# Editing a nanobody against a YlxR domain-containing protein

The target was a YlxR domain-containing protein from Chloroflexota, possibly a single domain of the full protein, and the binder was a 125-residue nanobody.

Target sequence: MVKTASKQTKRPKHVPLRTCISCRETKSKRELLRVVRTPDGHVLIDDTGKKSGRGAYLCARLTCWKNALKSKRLEHEFEIAISDEDRANLEAYVATLPTD

Starting nanobody: QVQLVESGGGSVQAGGSLRLSCAASGKTFSIQRFGWFRQAPGKEREGVAALSVLFDSAYYADSVKGRFTVSLDNAKNTVYLQMNSLKPEDTALYYCAAEVRPSVDVLDPDVYDYWGQGTQVTVSA

Here is the predicted structure of the unmutated complex.
Amino acid sequence: MVKTASKQTKRPKHVPLRTCISCRETKSKRELLRVVRTPDGHVLIDDTGKKSGRGAYLCARLTCWKNALKSKRLEHEFEIAISDEDRANLEAYVATLPTD
Amino acid sequence: QVQLVESGGGSVQAGGSLRLSCAASGKTFSIQRFGWFRQAPGKEREGVAALSVLFDSAYYADSVKGRFTVSLDNAKNTVYLQMNSLKPEDTALYYCAAEVRPSVDVLDPDVYDYWGQGTQVTVSA
Repeated sequence: MVKTASKQTKRPKHVPLRTCISCRETKSKRELLRVVRTPDGHVLIDDTGKKSGRGAYLCARLTCWKNALKSKRLEHEFEIAISDEDRANLEAYVATLPTD
Repeated sequence: QVQLVESGGGSVQAGGSLRLSCAASGKTFSIQRFGWFRQAPGKEREGVAALSVLFDSAYYADSVKGRFTVSLDNAKNTVYLQMNSLKPEDTALYYCAAEVRPSVDVLDPDVYDYWGQGTQVTVSA
């Protein structure tokens, strides 16, 4: 979906949209999980949207996270190697997500 | 309701190699992670390697990084530990373990639900 500028012809519903870095679908931000690279180099889930750092979004679906964690997409996105500790934490969090 | 059976232990001279196997049976679909642990006489059981089944992620203790490799044959429900460049300090009873619930403590024996009987590895100088 191409992001376009707002128009004043009608009062639209403002729903922030983001693109999942795994499946490349554009969805409401509420349907996605934010993962963040913090300033001190940790990679973790940002439940509140308030954590400082470079953010990326993935669907709250196991398949999107499996693909991202098996590939180097997160590491390329954040330009950092994900530590064993951060990877284990991410895996534990996302293991319970629905498959589809 | 998972059974684990280790094999492949034995005696080898320092610098040698061994491959341990752990065959899983029972409700193997429930296994989220396999772990390899070891216990030398007079020491606490320590984590050696772990493999996340779901994410295909391998984790290693610092003392074995670059020398040991964990892998899984899903068709056979068998996890392997390839041990290269063995040292006398690697002498221990080696255990296979399985975890069925997610946890962050990948090399902590307390989070593993099922255990094998162990297989002895002896490395002589």

Residues are numbered sequentially along each chain, without an antibody numbering scheme. All structures and outcomes here come from computation, and no affinity was measured.

The site lay on a helical surface of the target, where Leu62, Lys66, Leu69, Val94 and Ala95 formed a largely hydrophobic patch beside the acidic Glu91. From the nanobody's CDR2 loop, Leu54 and Phe55 rested on this patch, while Ser57 and Tyr59 hydrogen-bonded to target Glu91. Tyr59 also lay against target Asp84, Arg87 and Ala88. From CDR3, Pro102 met target Ala92 and Ala95, and Val104 met target Asn89.

Each trial edited the nanobody and was compared with the parent sequence, meaning the best design up to that point.

## Trial 1: Phe55Val + Ser103Asp

Phe55 in CDR2 sat among target Leu62, Lys66, Leu69, Glu91, Val94 and Ala95, while Ser103 in CDR3 only grazed target Ala88 and Ala92. The pair of edits was predicted to be very harmful and was dropped.

The variant could not be placed confidently on the target. Valine may have been too short to replace the ring, or aspartate may have been unwelcome near target Glu91; the trial did not separate these effects.

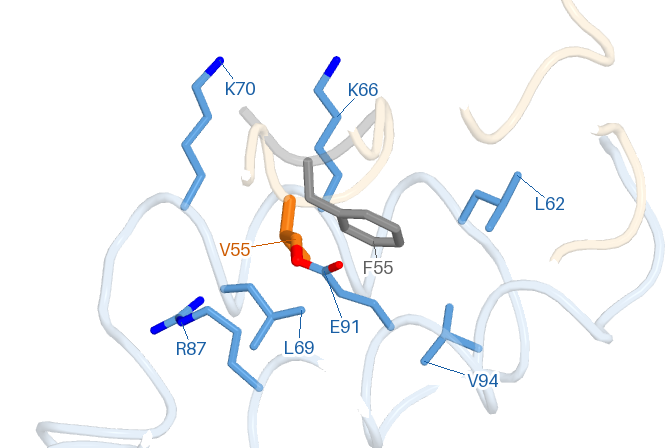
Phe55Val with target residues including Leu62, Leu69 and Val94; close-ups show the old side chain in gray, the new one in orange and target residues in blue. Only one of the repeated predictions is pictured each time, with dashes for its possible hydrogen bonds; only those that persist from model to model count as bonds in the text.

## Trial 2: Asp56Glu

Asp56 in CDR2, which just reached target Lys70, was lengthened by one carbon. The edit was predicted to be harmless but no improvement, so the parent sequence stayed.

Glu56 lay against Lys70 and formed a salt bridge with it. An ion pair between flexible side chains may only repay the cost of ordering them and displacing their water.

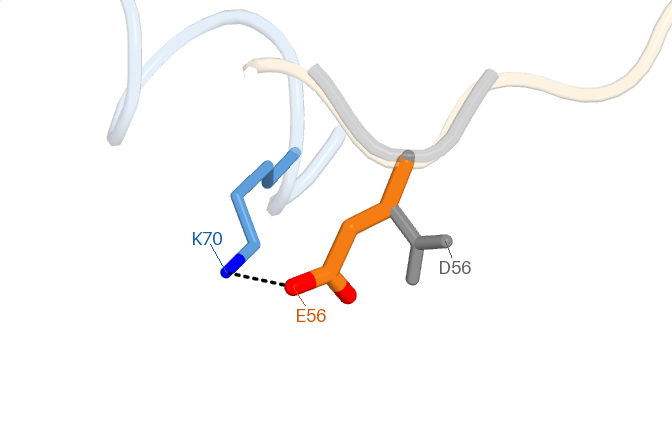
Asp56Glu beside target Lys70.

## Trial 3: Ser57Pro

Ser57 in CDR2 made a hydrogen bond to target Glu91. Proline here was predicted to be severely harmful and was not kept.

No reliable pose emerged. Proline has neither a hydroxyl nor a backbone NH to donate, so it probably removed the bond, and its ring may also have distorted the loop.

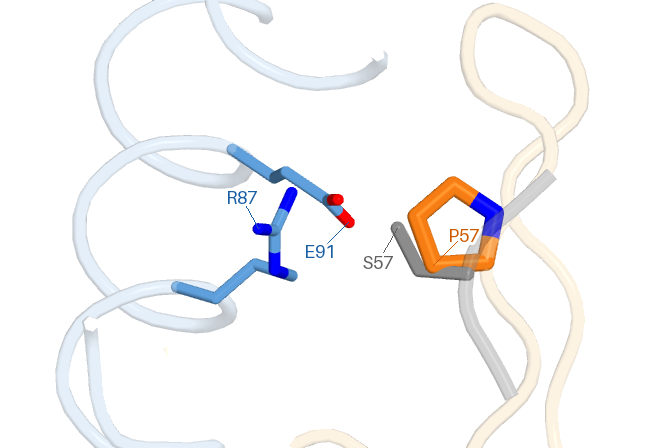
Ser57Pro with target Arg87 and Glu91.

## Trial 4: Pro102Leu

Pro102 in CDR3 rested on target Ala92 and Ala95. Leucine was predicted to be helpful, and it entered the parent sequence.

Leu102 packed against target Glu91 and Ala95. Its longer nonpolar side chain plausibly covered more of the helix, including the carbon stem of the glutamate. Even a charged residue can offer a surface for packing.

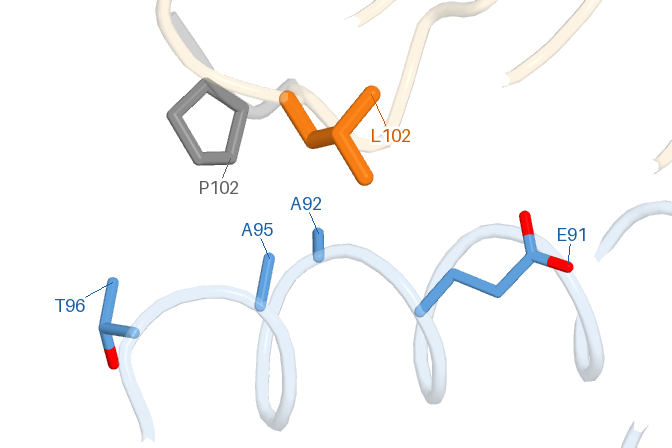
Pro102Leu with target Glu91, Ala92, Ala95 and Thr96.

## Trial 5: Asp110Arg

Asp110 in CDR3 had no lasting contact with the target. Reversing its charge was predicted to be helpful, and Arg110 was carried forward alongside Leu102.

The arginine made no stable contact either, so the contacts did not explain the gain. An effect on loop shape or overall charge was possible.

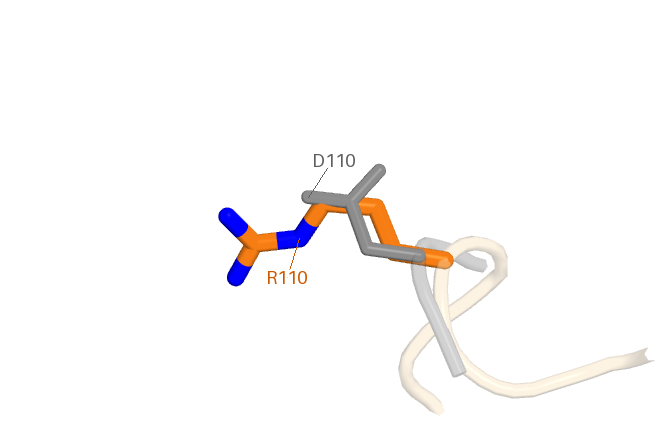
Asp110Arg, with no target residue near enough to draw.

## Trial 6: Val53Pro + Val104Pro

Val53 in CDR2 made no consistent target contact, while Val104 in CDR3 leaned on target Asn89. Together the prolines were predicted to be helpful, and both joined the parent sequence.

Pro53 still had no regular partner, but Pro104 touched target Ala92 as well as Asn89. Nanobody Arg33 in CDR1 also gained a salt bridge to target Glu91. The prolines may have steadied their loops in a suitable shape, although neither could be credited alone.

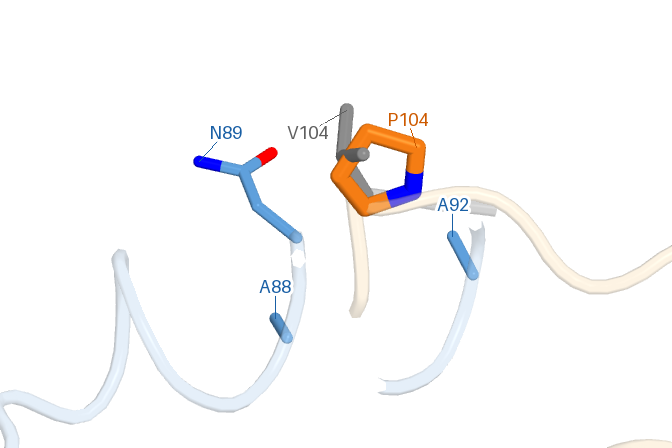
Val104Pro with target Ala88, Asn89 and Ala92.

## Trial 7: Gln32Ser

Gln32 in CDR1 brushed target Ala95. Shortening it to serine was predicted to be harmless, with no gain, and the parent sequence kept glutamine.

Ser32 had no steady contact with the target, which suggested that the light touch had contributed little.

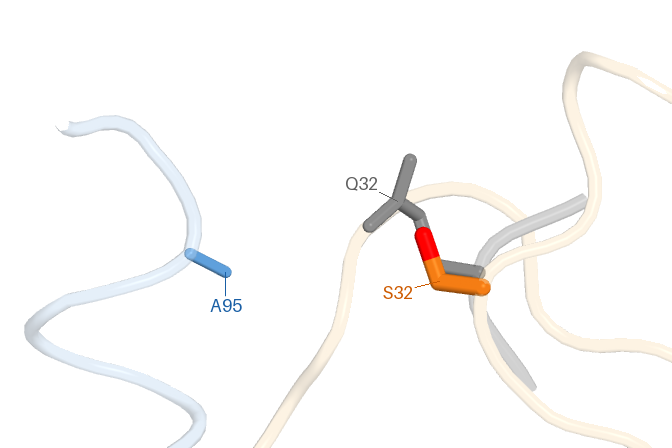
Gln32Ser near target Ala95.

## Trial 8: Arg101Lys + Val106Thr

Both positions lay in CDR3, where Arg101 had no persistent target contact and Val106 skimmed target Ala88. The combination was predicted to be neutral and was set aside.

Lys101 likewise found no partner, and Thr106 still skimmed Ala88. The salt bridge from nanobody Arg33 to target Glu91 disappeared without an evident penalty, hinting that it was dispensable.

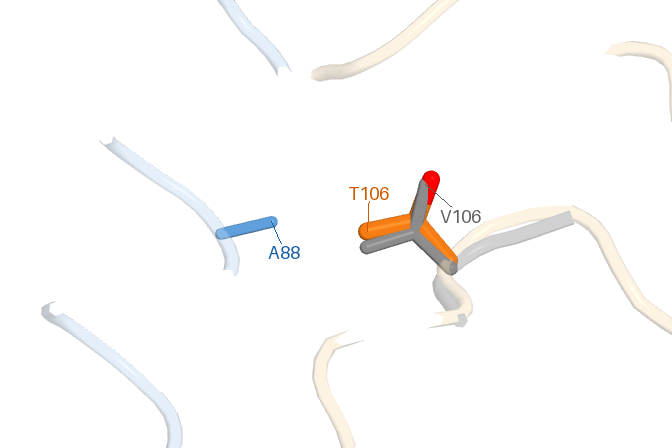
Val106Thr near target Ala88.

## Trial 9: Phe34Tyr

Phe34 in CDR1 did not engage the target steadily. Adding a hydroxyl to its ring was predicted to be harmless, though it earned no place in the parent sequence.

Tyr34 was equally uninvolved, and probably preserved whatever structural role the aromatic ring had within the nanobody.

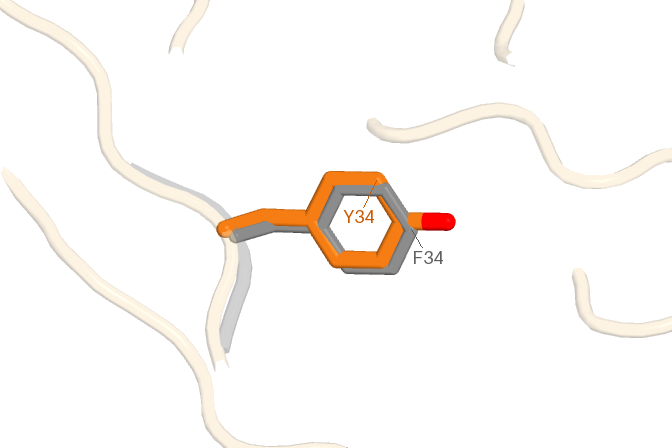
Phe34Tyr, with no target residue close enough to show.

## Trial 10: Ser52Thr

Ser52 in CDR2 lightly touched target Glu91. Threonine was predicted to be neutral, so serine stayed.

Thr52 kept the same faint contact. There appeared to be room for an extra methyl group on a small polar side chain, but nothing for it to gain.

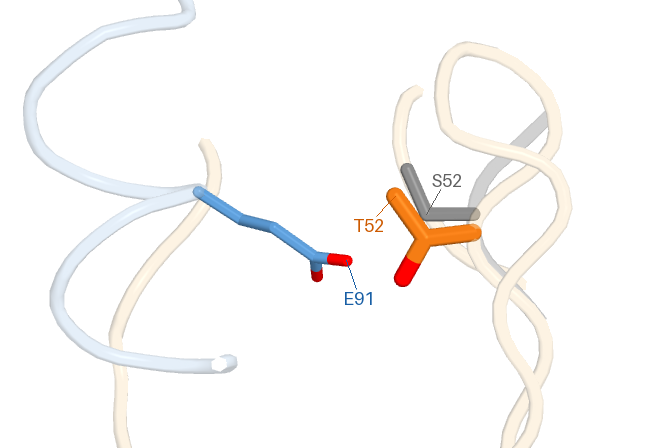
Ser52Thr beside target Glu91.

## Trial 11: Phe29Ser

Phe29 in CDR1 had no regular partner on the target. Exchanging its ring for a small polar group was predicted to be harmless, without benefit, and the edit was not adopted.

Ser29 also lacked a stable contact. Even this large chemical change seemed to matter little outside the interface, although that said little about the nanobody's folding stability.

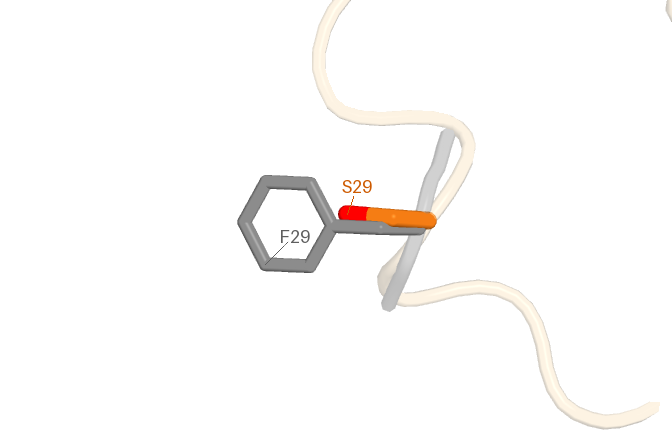
Phe29Ser, with no target residue within drawing distance.

## Trial 12: Ser57His + Leu102Ser

In the parent sequence, Ser57 in CDR2 hydrogen-bonded to target Glu91, and Leu102 in CDR3 by now covered target Glu91, Ala92 and Ala95. This pair was predicted to be strongly harmful and was discarded.

His57 lay against target Arg87 instead of bonding to Glu91, and Ser102 only grazed the leucine's former partners. Nanobody Ser52 gained a hydrogen bond to Glu91, but other contacts of the parent sequence vanished: Phe55 with target Ala95, the hydrogen bond from Tyr59 to the backbone of target Ala88, and the salt bridge from framework Lys65 to target Asp84. Added bulk at one position and lost packing at the other may have shifted the whole interface, with each edit's share unknown.

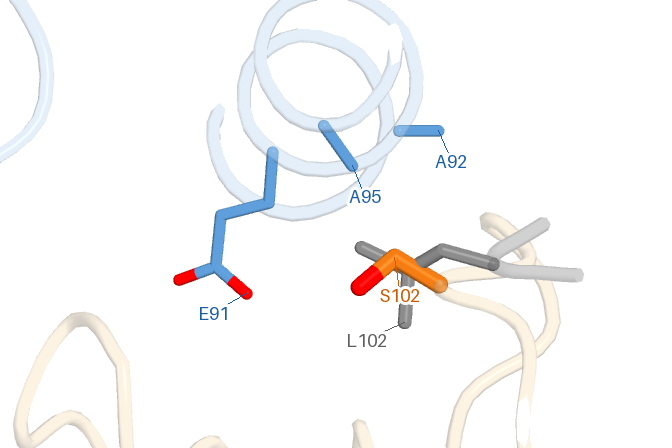
Leu102Ser with target Glu91, Ala92 and Ala95.

## Trial 13: Val100Leu

Val100 in CDR3 made no sustained target contact. The slightly larger leucine was predicted to be neutral, leaving the parent sequence unchanged.

Leu100 made none either, so its extra carbon presumably added nothing to the interface.

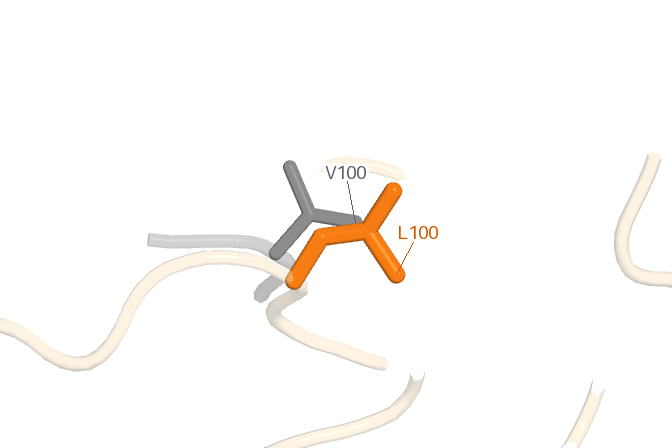
Val100Leu, with no target residue near enough to appear.

## Trial 14: Phe55Asn

Phe55 in CDR2 still contacted target Leu62, Lys66, Leu69, Glu91, Value94 and Ala95. Asparagine in its place was predicted to be very harmful, and phenylalanine was retained.

The variant had no dependable pose. A small polar amide probably could not stand in for a broad ring among leucines, valine and the carbon chain of a lysine. As a single edit, this tied the loss to position 55 itself.

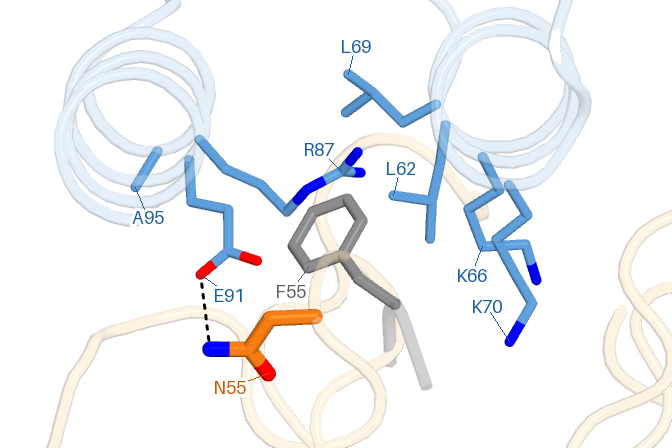
Phe55Asn with target residues including Leu62, Lys66, Leu69 and Ala95.

## Trial 15: Phe55Leu + Ser57Pro

These CDR2 edits replaced the ring on the target's hydrophobic patch and the serine bonded to target Glu91. They were predicted to be severely harmful together, and neither was kept.

The nanobody's placement was uncertain. Because Ser57Pro alone had caused a large loss in trial 3, it could have accounted for this result, leaving open whether leucine could serve at position 55.

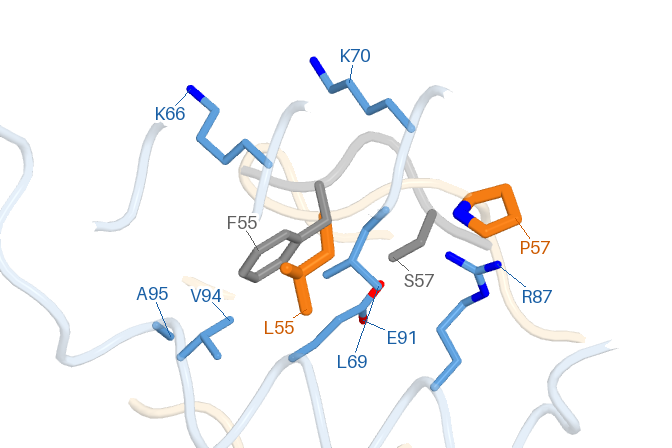
Phe55Leu + Ser57Pro laid onto the earlier design's pose, with target residues including Lys66, Leu69, Arg87 and Glu91.

## Trial 16: Ser103Gln

Ser103 in CDR3 made only glancing contact with target Ala92. Glutamine was predicted to be harmless but offered no advantage, so it was left out.

Gln103 touched Ala92 just as lightly. The position probably lay at the rim, where a longer neutral side chain could extend into water.

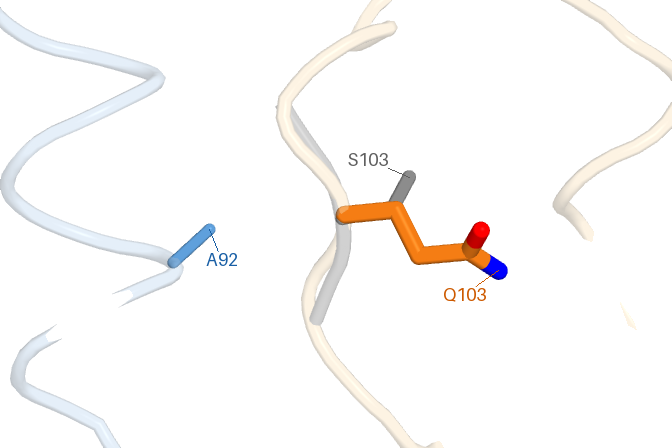
Ser103Gln near target Ala92.

## Trial 17: Ser52Arg

Ser52 in CDR2, in marginal contact with target Glu91, was given a long, positively charged side chain. The edit was predicted to be highly harmful and was rejected.

No trustworthy pose was obtained. Since threonine had been tolerated, size was a likely cause: arginine may have crowded the groups already gathered around Glu91, despite its complementary charge.

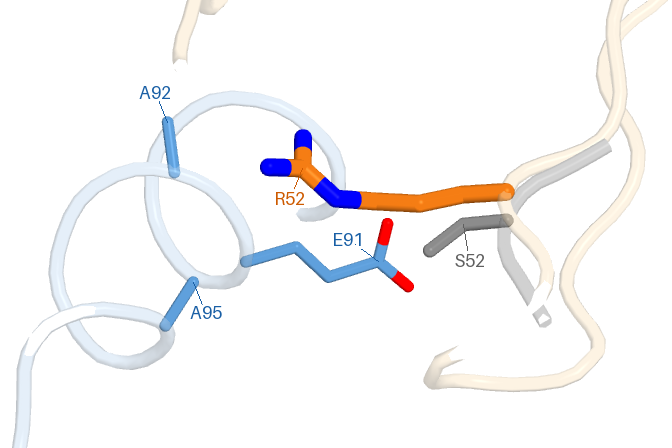
Ser52Arg with target Glu91, Ala92 and Ala95.

## The final design

The best design was the parent sequence established in trial 6, carrying Val53Pro + Pro102Leu + Val104Pro + Asp110Arg. It was predicted to be far better than the starting nanobody, and its interface was modelled with confidence.

Final nanobody: QVQLVESGGGSVQAGGSLRLSCAASGKTFSIQRFGWFRQAPGKEREGVAALSPLFDSAYYADSVKGRFTVSLDNAKNTVYLQMNSLKPEDTALYYCAAEVRLSPDVLDPRVYDYWGQGTQVTVSA

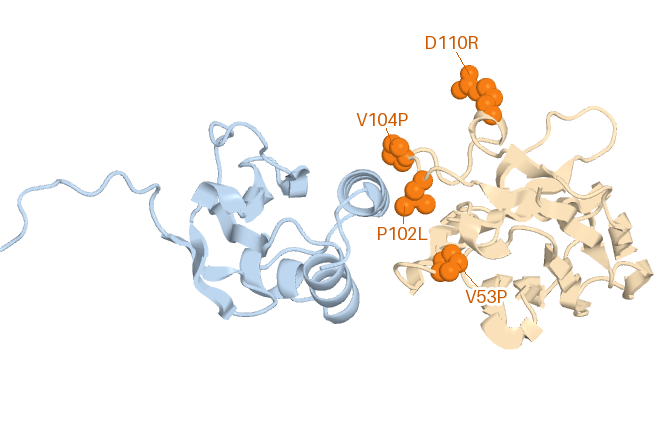
The whole final complex, with the target in pale blue, the nanobody in pale orange and the side chains that differ from the start as orange spheres.

## What this target wants from a binder

The predictions favored a large hydrophobic side chain at nanobody position 55, with phenylalanine covering the patch around target Leu62, Leu69 and Val94 and Leu54 packing beside it. They also favored hydrogen-bond donors facing target Glu91, supplied by the small Ser57 and by Tyr59, which additionally lay along target Asp84, Arg87 and Ala88. In CDR3, leucine was preferred to proline at position 102, against target Glu91, Ala92 and Ala95.

Prolines at 53 and 104 were favored as a pair, with Pro104 resting on target Asn89 and Ala92, and Arg110 was favored for reasons the contacts did not reveal. Salt bridges from nanobody Arg33 to target Glu91 and from nanobody Lys65 to target Asp84 completed the modelled interface, though gaining or losing an ion pair did not reliably change an outcome.

The predictions argued against a small polar residue at 55, proline at 57 and a bulky arginine at 52, where serine or threonine fitted. They also disfavored giving up the hydrogen bond at 57 together with the nonpolar packing at 102.